# Mutating a nanobody against Ribonuclease Z

The target is Ribonuclease Z from Gillisia, possibly a single domain of it: MKITRKEEFIVLKDNKNNLVDFAERITENYSDYRNDNVIVDLLNYENFDIKDALLFLEISNIHRAEKKSFVIVNSNISIDVIPDELIVVPSLLEAGDIIKMEDLERELGF

The starting nanobody, numbered sequentially like the target: DVQLVESGGGSVQAGGSLRLSCAASGRTFDIELMAWFRQAPGKEREFVVAILTRSGRTSYADSVKGRFTISVDNAKDTVYLQMNSLKPEDTAVYYCAANLRDSPSSIENFYWGLGTQVTVSS

All structures and changes in binding described here come from computation, not experiment.

## Leu100Phe and Ser103Ala

With phenylalanine in place of Leu100 and alanine in place of Ser103, both in the binder's CDR3, the modelled interaction is about as strong as before. Both positions hydrogen-bond to target Lys100 through the backbone, before and after, which may explain their tolerance of new side chains. Binder Leu33 loses touch with that lysine. The starting design remains the incumbent.

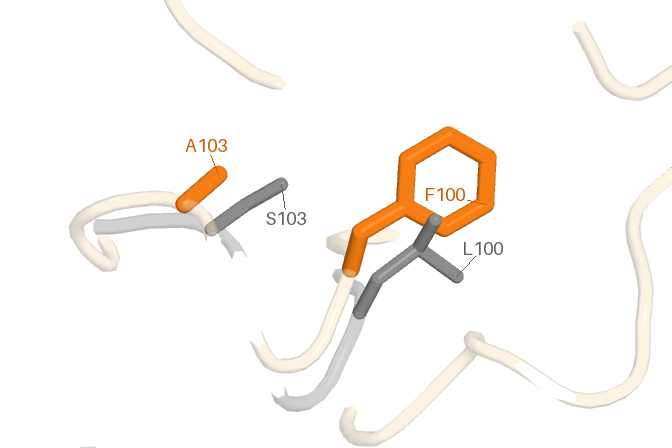
Binder mutations Leu100Phe and Ser103Ala, with old side chains in gray and new ones in orange; target residues, blue in the close-ups, are too distant to appear here. Here and below, any dashes link polar atoms that lie close in one sampled model; some don't hold up in repeat predictions, and the text doesn't count them.

## Ser105Pro

Proline in place of Ser105 in CDR3 is favored by the calculation. The serine hydrogen-bonded to target Glu8 and Lys100, whereas proline only rests against Lys100. Binder Leu33, Asn99 and Leu100 also lose contacts with the lysine, so the contacts do not explain the gain. Proline restricts the backbone and may hold the loop in a suitable shape. This mutant becomes the incumbent.

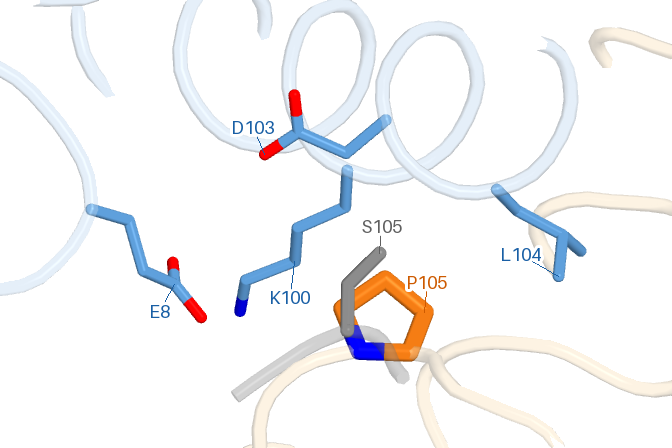
Binder mutation Ser105Pro with target Glu8, Lys100, Asp103 and Leu104.

## Glu32Ser, Ile51Pro, Leu52Arg and Ile107Asn

This mutant has serine in place of Glu32 in CDR1, proline in place of Ile51 and arginine in place of Leu52 in CDR2, and asparagine in place of Ile107 in CDR3. By the model, it is far less likely to bind, and it has no reliable docked position.

In the incumbent, Glu32 forms a salt bridge with target Lys100, Leu52 lies against target Asp97 and Met101, and Ile107 meets target Leu108. Ile51 only grazes the target. Removing the charge pair and making greasy contacts polar could both hurt, but the effects cannot be separated. The incumbent stays.

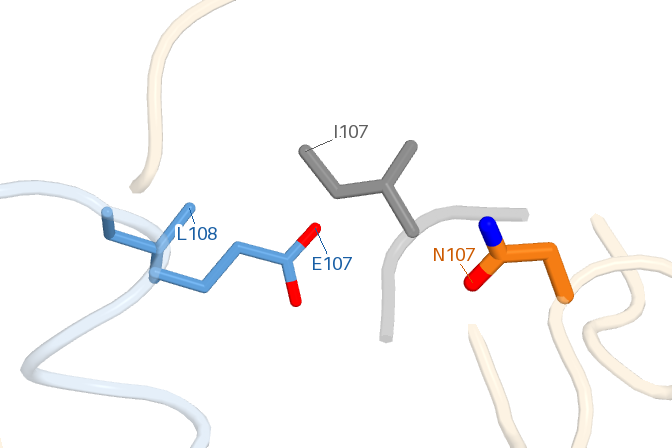
Binder mutation Ile107Asn near target Glu107 and Leu108, with the mutant laid onto the earlier design's pose.

## Leu33Phe, Ile51Phe, Arg54Tyr and Ser106Arg

The binder receives phenylalanine in place of both Leu33 and Ile51, tyrosine in place of Arg54 and arginine in place of Ser106. The calculation strongly disfavors the set and cannot place it with confidence.

Leu33, in CDR1, touched target Leu104, while Ser106, in CDR3, hydrogen-bonded to target Glu107. Arg54, in CDR2, leaned on target Leu93 and formed a salt bridge with target Asp97, which tyrosine cannot do. Lost charge pairing and added bulk are both plausible causes. None of these mutations is kept.

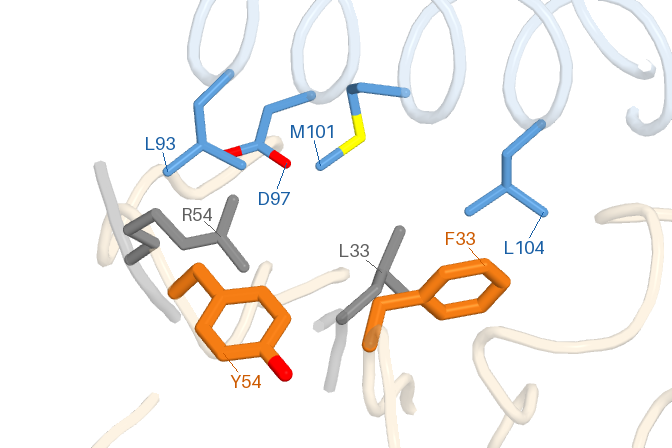
Binder mutations Leu33Phe and Arg54Tyr with target Leu93, Asp97, Met101 and Leu104.

## Arg101Leu

Leucine in place of Arg101 in CDR3 leaves the modelled interaction essentially unchanged. The arginine had no lasting contact with the target, and the leucine merely brushes target Lys100, so neither seems to contribute much. The incumbent keeps its arginine.

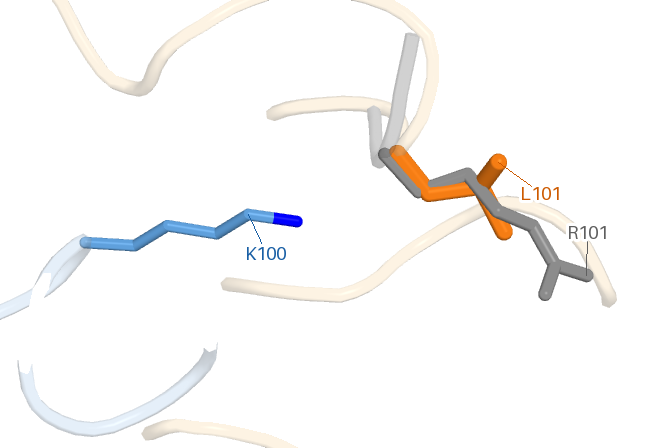
Binder mutation Arg101Leu beside target Lys100.

## Pro105Ser and Phe110Ile

With serine in place of Pro105 and isoleucine in place of Phe110 in CDR3, the modelled interaction gets much weaker, and no dependable complex emerges. The proline rested on target Lys100 and the phenylalanine on target Leu104. Reverting to serine undoes an earlier gain, and isoleucine, though hydrophobic, may lack the reach and flat face of the ring. Both mutations are dropped.

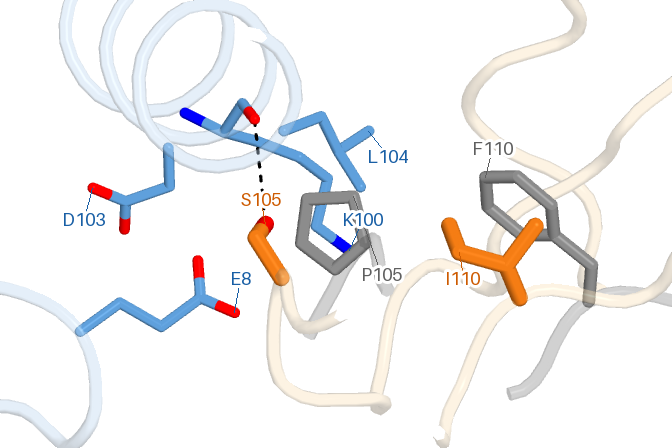
Binder mutations Pro105Ser and Phe110Ile with target Glu8, Lys100, Asp103 and Leu104.

## Arg54Tyr, Pro104Asn, Pro105Ala and Ile107Gly

Here the binder carries tyrosine in place of Arg54, asparagine in place of Pro104, alanine in place of Pro105 and glycine in place of Ile107. Binding becomes far less likely by the model, which leaves the orientation uncertain.

Pro104 only skimmed target Glu8, but exchanging the prolines and adding glycine probably loosens CDR3. Glycine also has no side chain to offer target Leu108, and tyrosine cannot keep the salt bridge to target Asp97. No single mutation can be blamed, and the incumbent stands.

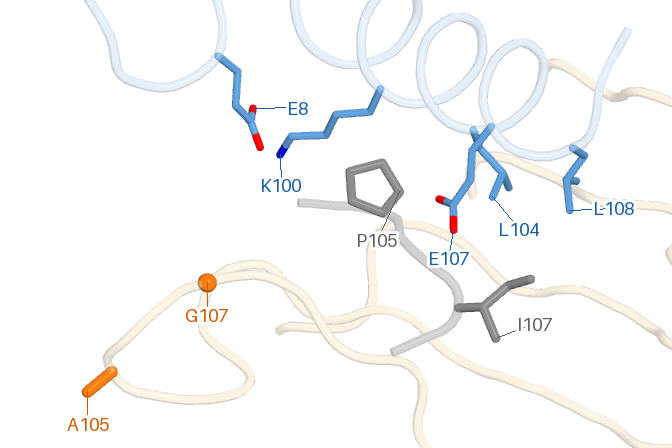
Binder mutations Pro105Ala and Ile107Gly near target Glu8, Lys100, Leu104, Glu107 and Leu108, with the mutant laid onto the earlier design's pose.

## Ile51Trp and Arg101Leu

Tryptophan in place of Ile51, together with leucine in place of Arg101, is disfavored by the calculation. Neither new residue holds a contact with the target, and binder Ser59 no longer nestles against target Glu105. Since Leu101 alone made little difference, tryptophan is the likelier cause. Ile51 had only a marginal contact with target Met101, so the large ring may act indirectly by disturbing CDR2. The pair is set aside.

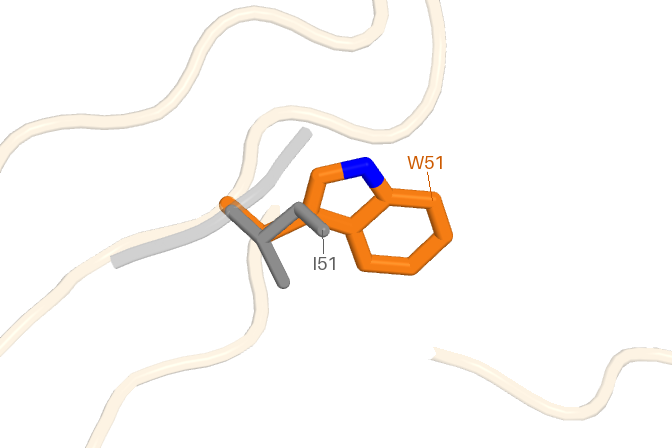
Binder mutation Ile51Trp, with the old binder laid onto the new pose and no target residue near enough to draw.

## Phe110Lys

Lysine in place of the binder's Phe110 makes the modelled interaction far weaker, with no trustworthy binding position. This lone mutation removes the ring that lay against target Leu104 and puts a charge by a hydrophobic surface. Taken with the isoleucine mutant, it suggests that the position needs aromatic bulk. Phe110 stays.

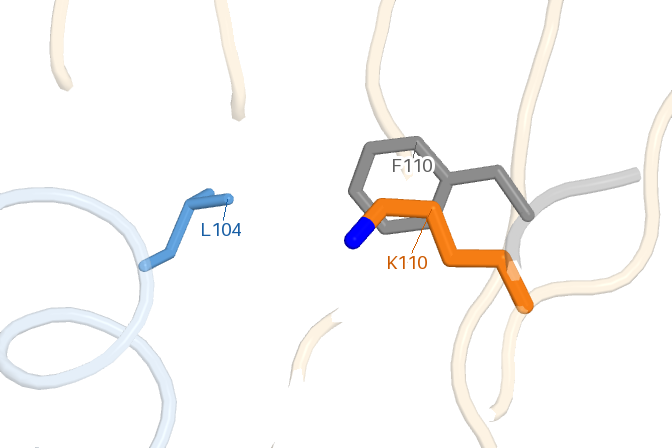
Binder mutation Phe110Lys with target Leu104.

## Leu52Pro and Ser59Thr

A mutant with proline in place of Leu52 and threonine in place of Ser59, in and beside CDR2, is less likely to bind, by the model. Proline still touches target Asp97 but does not reach Met101. Threonine keeps the serine's contact with target Met101 yet loses its contact and hydrogen bond with target Glu105. Either loss could matter, and neither mutation is carried forward.

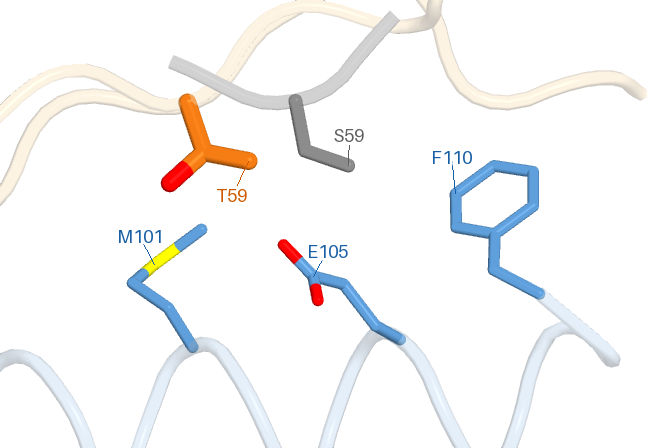
Binder mutation Ser59Thr with target Met101, Glu105 and Phe110.

## Leu52Trp

With tryptophan in place of the binder's Leu52, the modelled interaction gets weaker. The ring keeps leucine's contacts with target Asp97 and Met101 and also reaches Lys100. Elsewhere, however, binder Glu32, Leu33 and Ser59 lose close packing with target Lys100, Leu104 and Glu105, respectively. A bulky, rigid ring may gain locally while prying its neighbors away. The incumbent is retained.

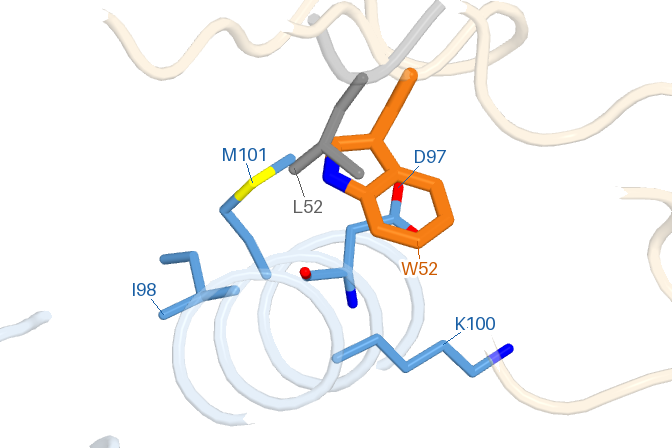
Binder mutation Leu52Trp with target Asp97, Ile98, Lys100 and Met101.

## Glu32Asp and Arg101Glu

The binder takes aspartate in place of Glu32 and glutamate in place of Arg101, and the calculation favors the result. Asp32 preserves the salt bridge to target Lys100, although it sits near the like charge of target Asp97. Glu101 makes a backbone hydrogen bond to the lysine, which arginine did not.

Binder Leu52 now reaches target Ile98, and Pro105 reaches target Leu104, while binder Ser106 and Ile107 lose hydrogen bonds to target Glu107. More negative charge around the lysine may help, though the credit belongs to the pair. This mutant is the new incumbent.

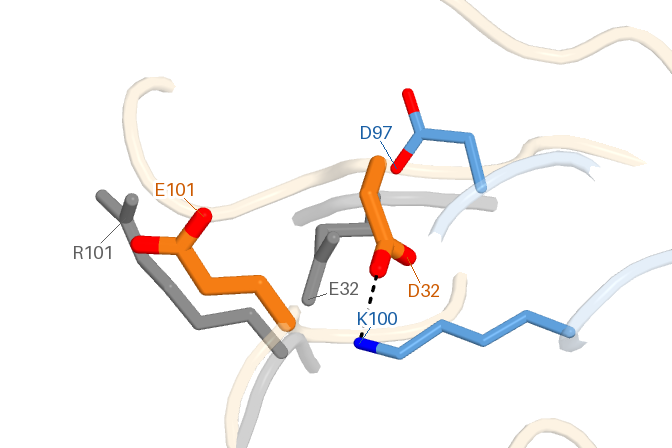
Binder mutations Glu32Asp and Arg101Glu with target Asp97 and Lys100.

## Arg54Tyr and Ser106Tyr

Placing tyrosine at both Arg54 and Ser106 of the binder weakens the modelled interaction. Tyr54 gives up the arginine's contact with target Leu93 and its salt bridge to target Asp97. Tyr106 settles against target Glu107, which serine only brushed. Binder Leu33 and Leu52 shift toward target Lys100, losing Met101 and Ile98, respectively. The losses at position 54 plausibly outweigh the gains, although that mutation is never tested alone. The incumbent holds.

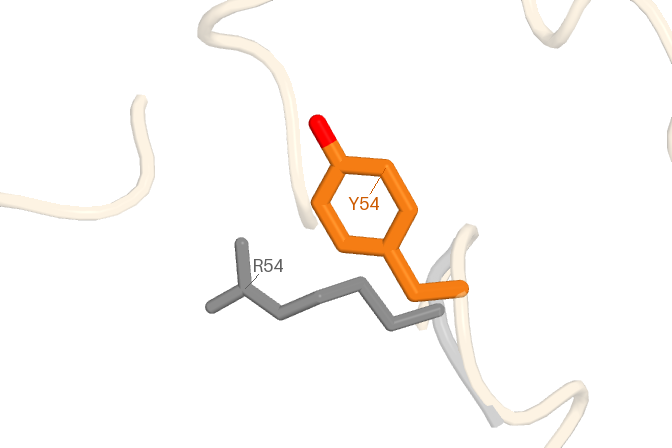
Binder mutation Arg54Tyr, with the old binder laid onto the new pose and no target residue within drawing range.

## Leu52Met, Ser55Ala, Ser106Arg and Ile107Leu

CDR2 receives methionine in place of Leu52 and alanine in place of Ser55, while CDR3 receives arginine in place of Ser106 and leucine in place of Ile107. By the model, this mutant is more likely to bind.

Met52 keeps target Asp97 and Met101 and trades Ile98 for Lys100. Its flexible chain may fit where tryptophan's ring crowded. Position 55 remains peripheral, Arg106 lies against the oppositely charged target Glu107, and Leu107 maintains the contact with target Leu108. Binder Asp32, Leu33 and Asn99 gain contacts with target Lys100, while Glu101 loses its bond there. The mutations enter the incumbent together, their individual shares unknown.

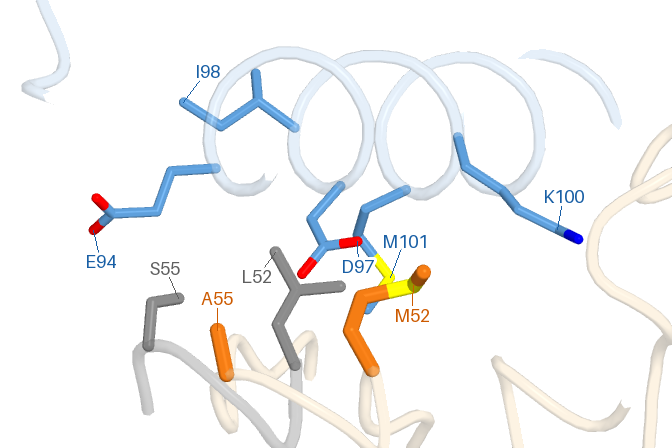
Binder mutations Leu52Met and Ser55Ala with target Glu94, Asp97, Ile98, Lys100 and Met101.

## Asn99Asp and Ser103Thr

The modelled interaction gets stronger with aspartate in place of Asn99 and threonine in place of Ser103 in CDR3. Asparagine's hydrogen bond to target Lys100 becomes a salt bridge, while Thr103 keeps the backbone bond that serine made to the same lysine. The new charge pair is the likeliest explanation, though it is not isolated.

Binder Pro104 gains contact with target Glu7, and Asp102 comes near the like-charged target Glu8. Binder Leu33 and Arg106 lose their packing against target Leu104 and Glu107, respectively. This mutant takes over as incumbent.

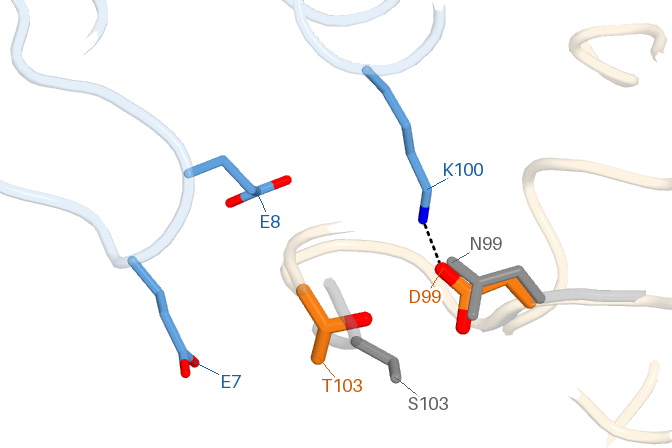
Binder mutations Asn99Asp and Ser103Thr with target Glu7, Glu8 and Lys100.

## Thr58Asp and Pro105Ser

Aspartate in place of the binder's Thr58, combined with serine in place of Pro105, is heavily disfavored by the calculation. Position 58 only skims target Met101 with either residue. Proline fitted against target Lys100, Asp103 and Leu104, whereas serine keeps just the lysine, hydrogen-bonding to its backbone. New contacts between binder Leu107 and target Glu107 do not compensate. The result agrees with the earlier preference for proline, although adding an acid near an acidic target may also cost. The incumbent is unchanged.

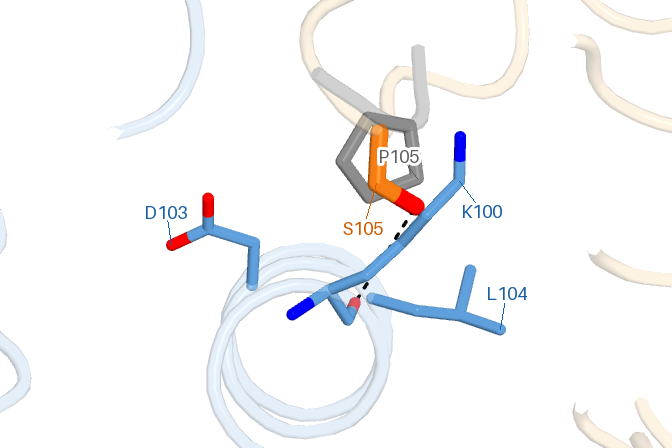
Binder mutation Pro105Ser with target Lys100, Asp103 and Leu104.

## The resulting design and what the target wants

The best design carries Glu32Asp, Leu52Met, Ser55Ala, Asn99Asp, Arg101Glu, Ser103Thr, Ser105Pro, Ser106Arg and Ile107Leu. It is predicted to bind far better than the start, with a confidently modelled interface.

Its sequence is: DVQLVESGGGSVQAGGSLRLSCAASGRTFDIDLMAWFRQAPGKEREFVVAIMTRAGRTSYADSVKGRFTISVDNAKDTVYLQMNSLKPEDTAVYYCAADLEDTPPRLENFYWGLGTQVTVSS

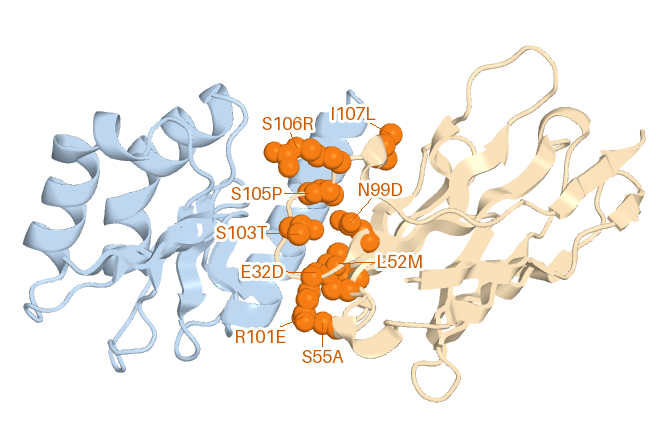
The whole final complex, with the target in pale blue, the binder in pale orange and side chains that differ from the start as orange spheres.

The predictions favor a binder that surrounds target Lys100, with acidic side chains at binder positions 32 and 99 and backbone hydrogen bonds from CDR3. They also favor proline at binder position 105, apparently for its rigidity and close fit.

The target's helical hydrophobic surface calls for nonpolar partners. The preferred binder has Phe110 against target Leu104, a flexible aliphatic residue at 52 against target Met101, and leucine or isoleucine at 107 against target Leu108, which the untested framework residues Phe37 and Phe47 also cover. Binder Arg54 and Ser59 look worth keeping, on evidence from combined mutations. In the final model the arginine touches target Leu93 without its earlier salt bridge, and the serine hydrogen-bonds to target Glu105.

The calculations argue against tryptophan at binder positions 51 or 52, against replacing the ring of Phe110 with a charge, and against mutations likely to loosen CDR3.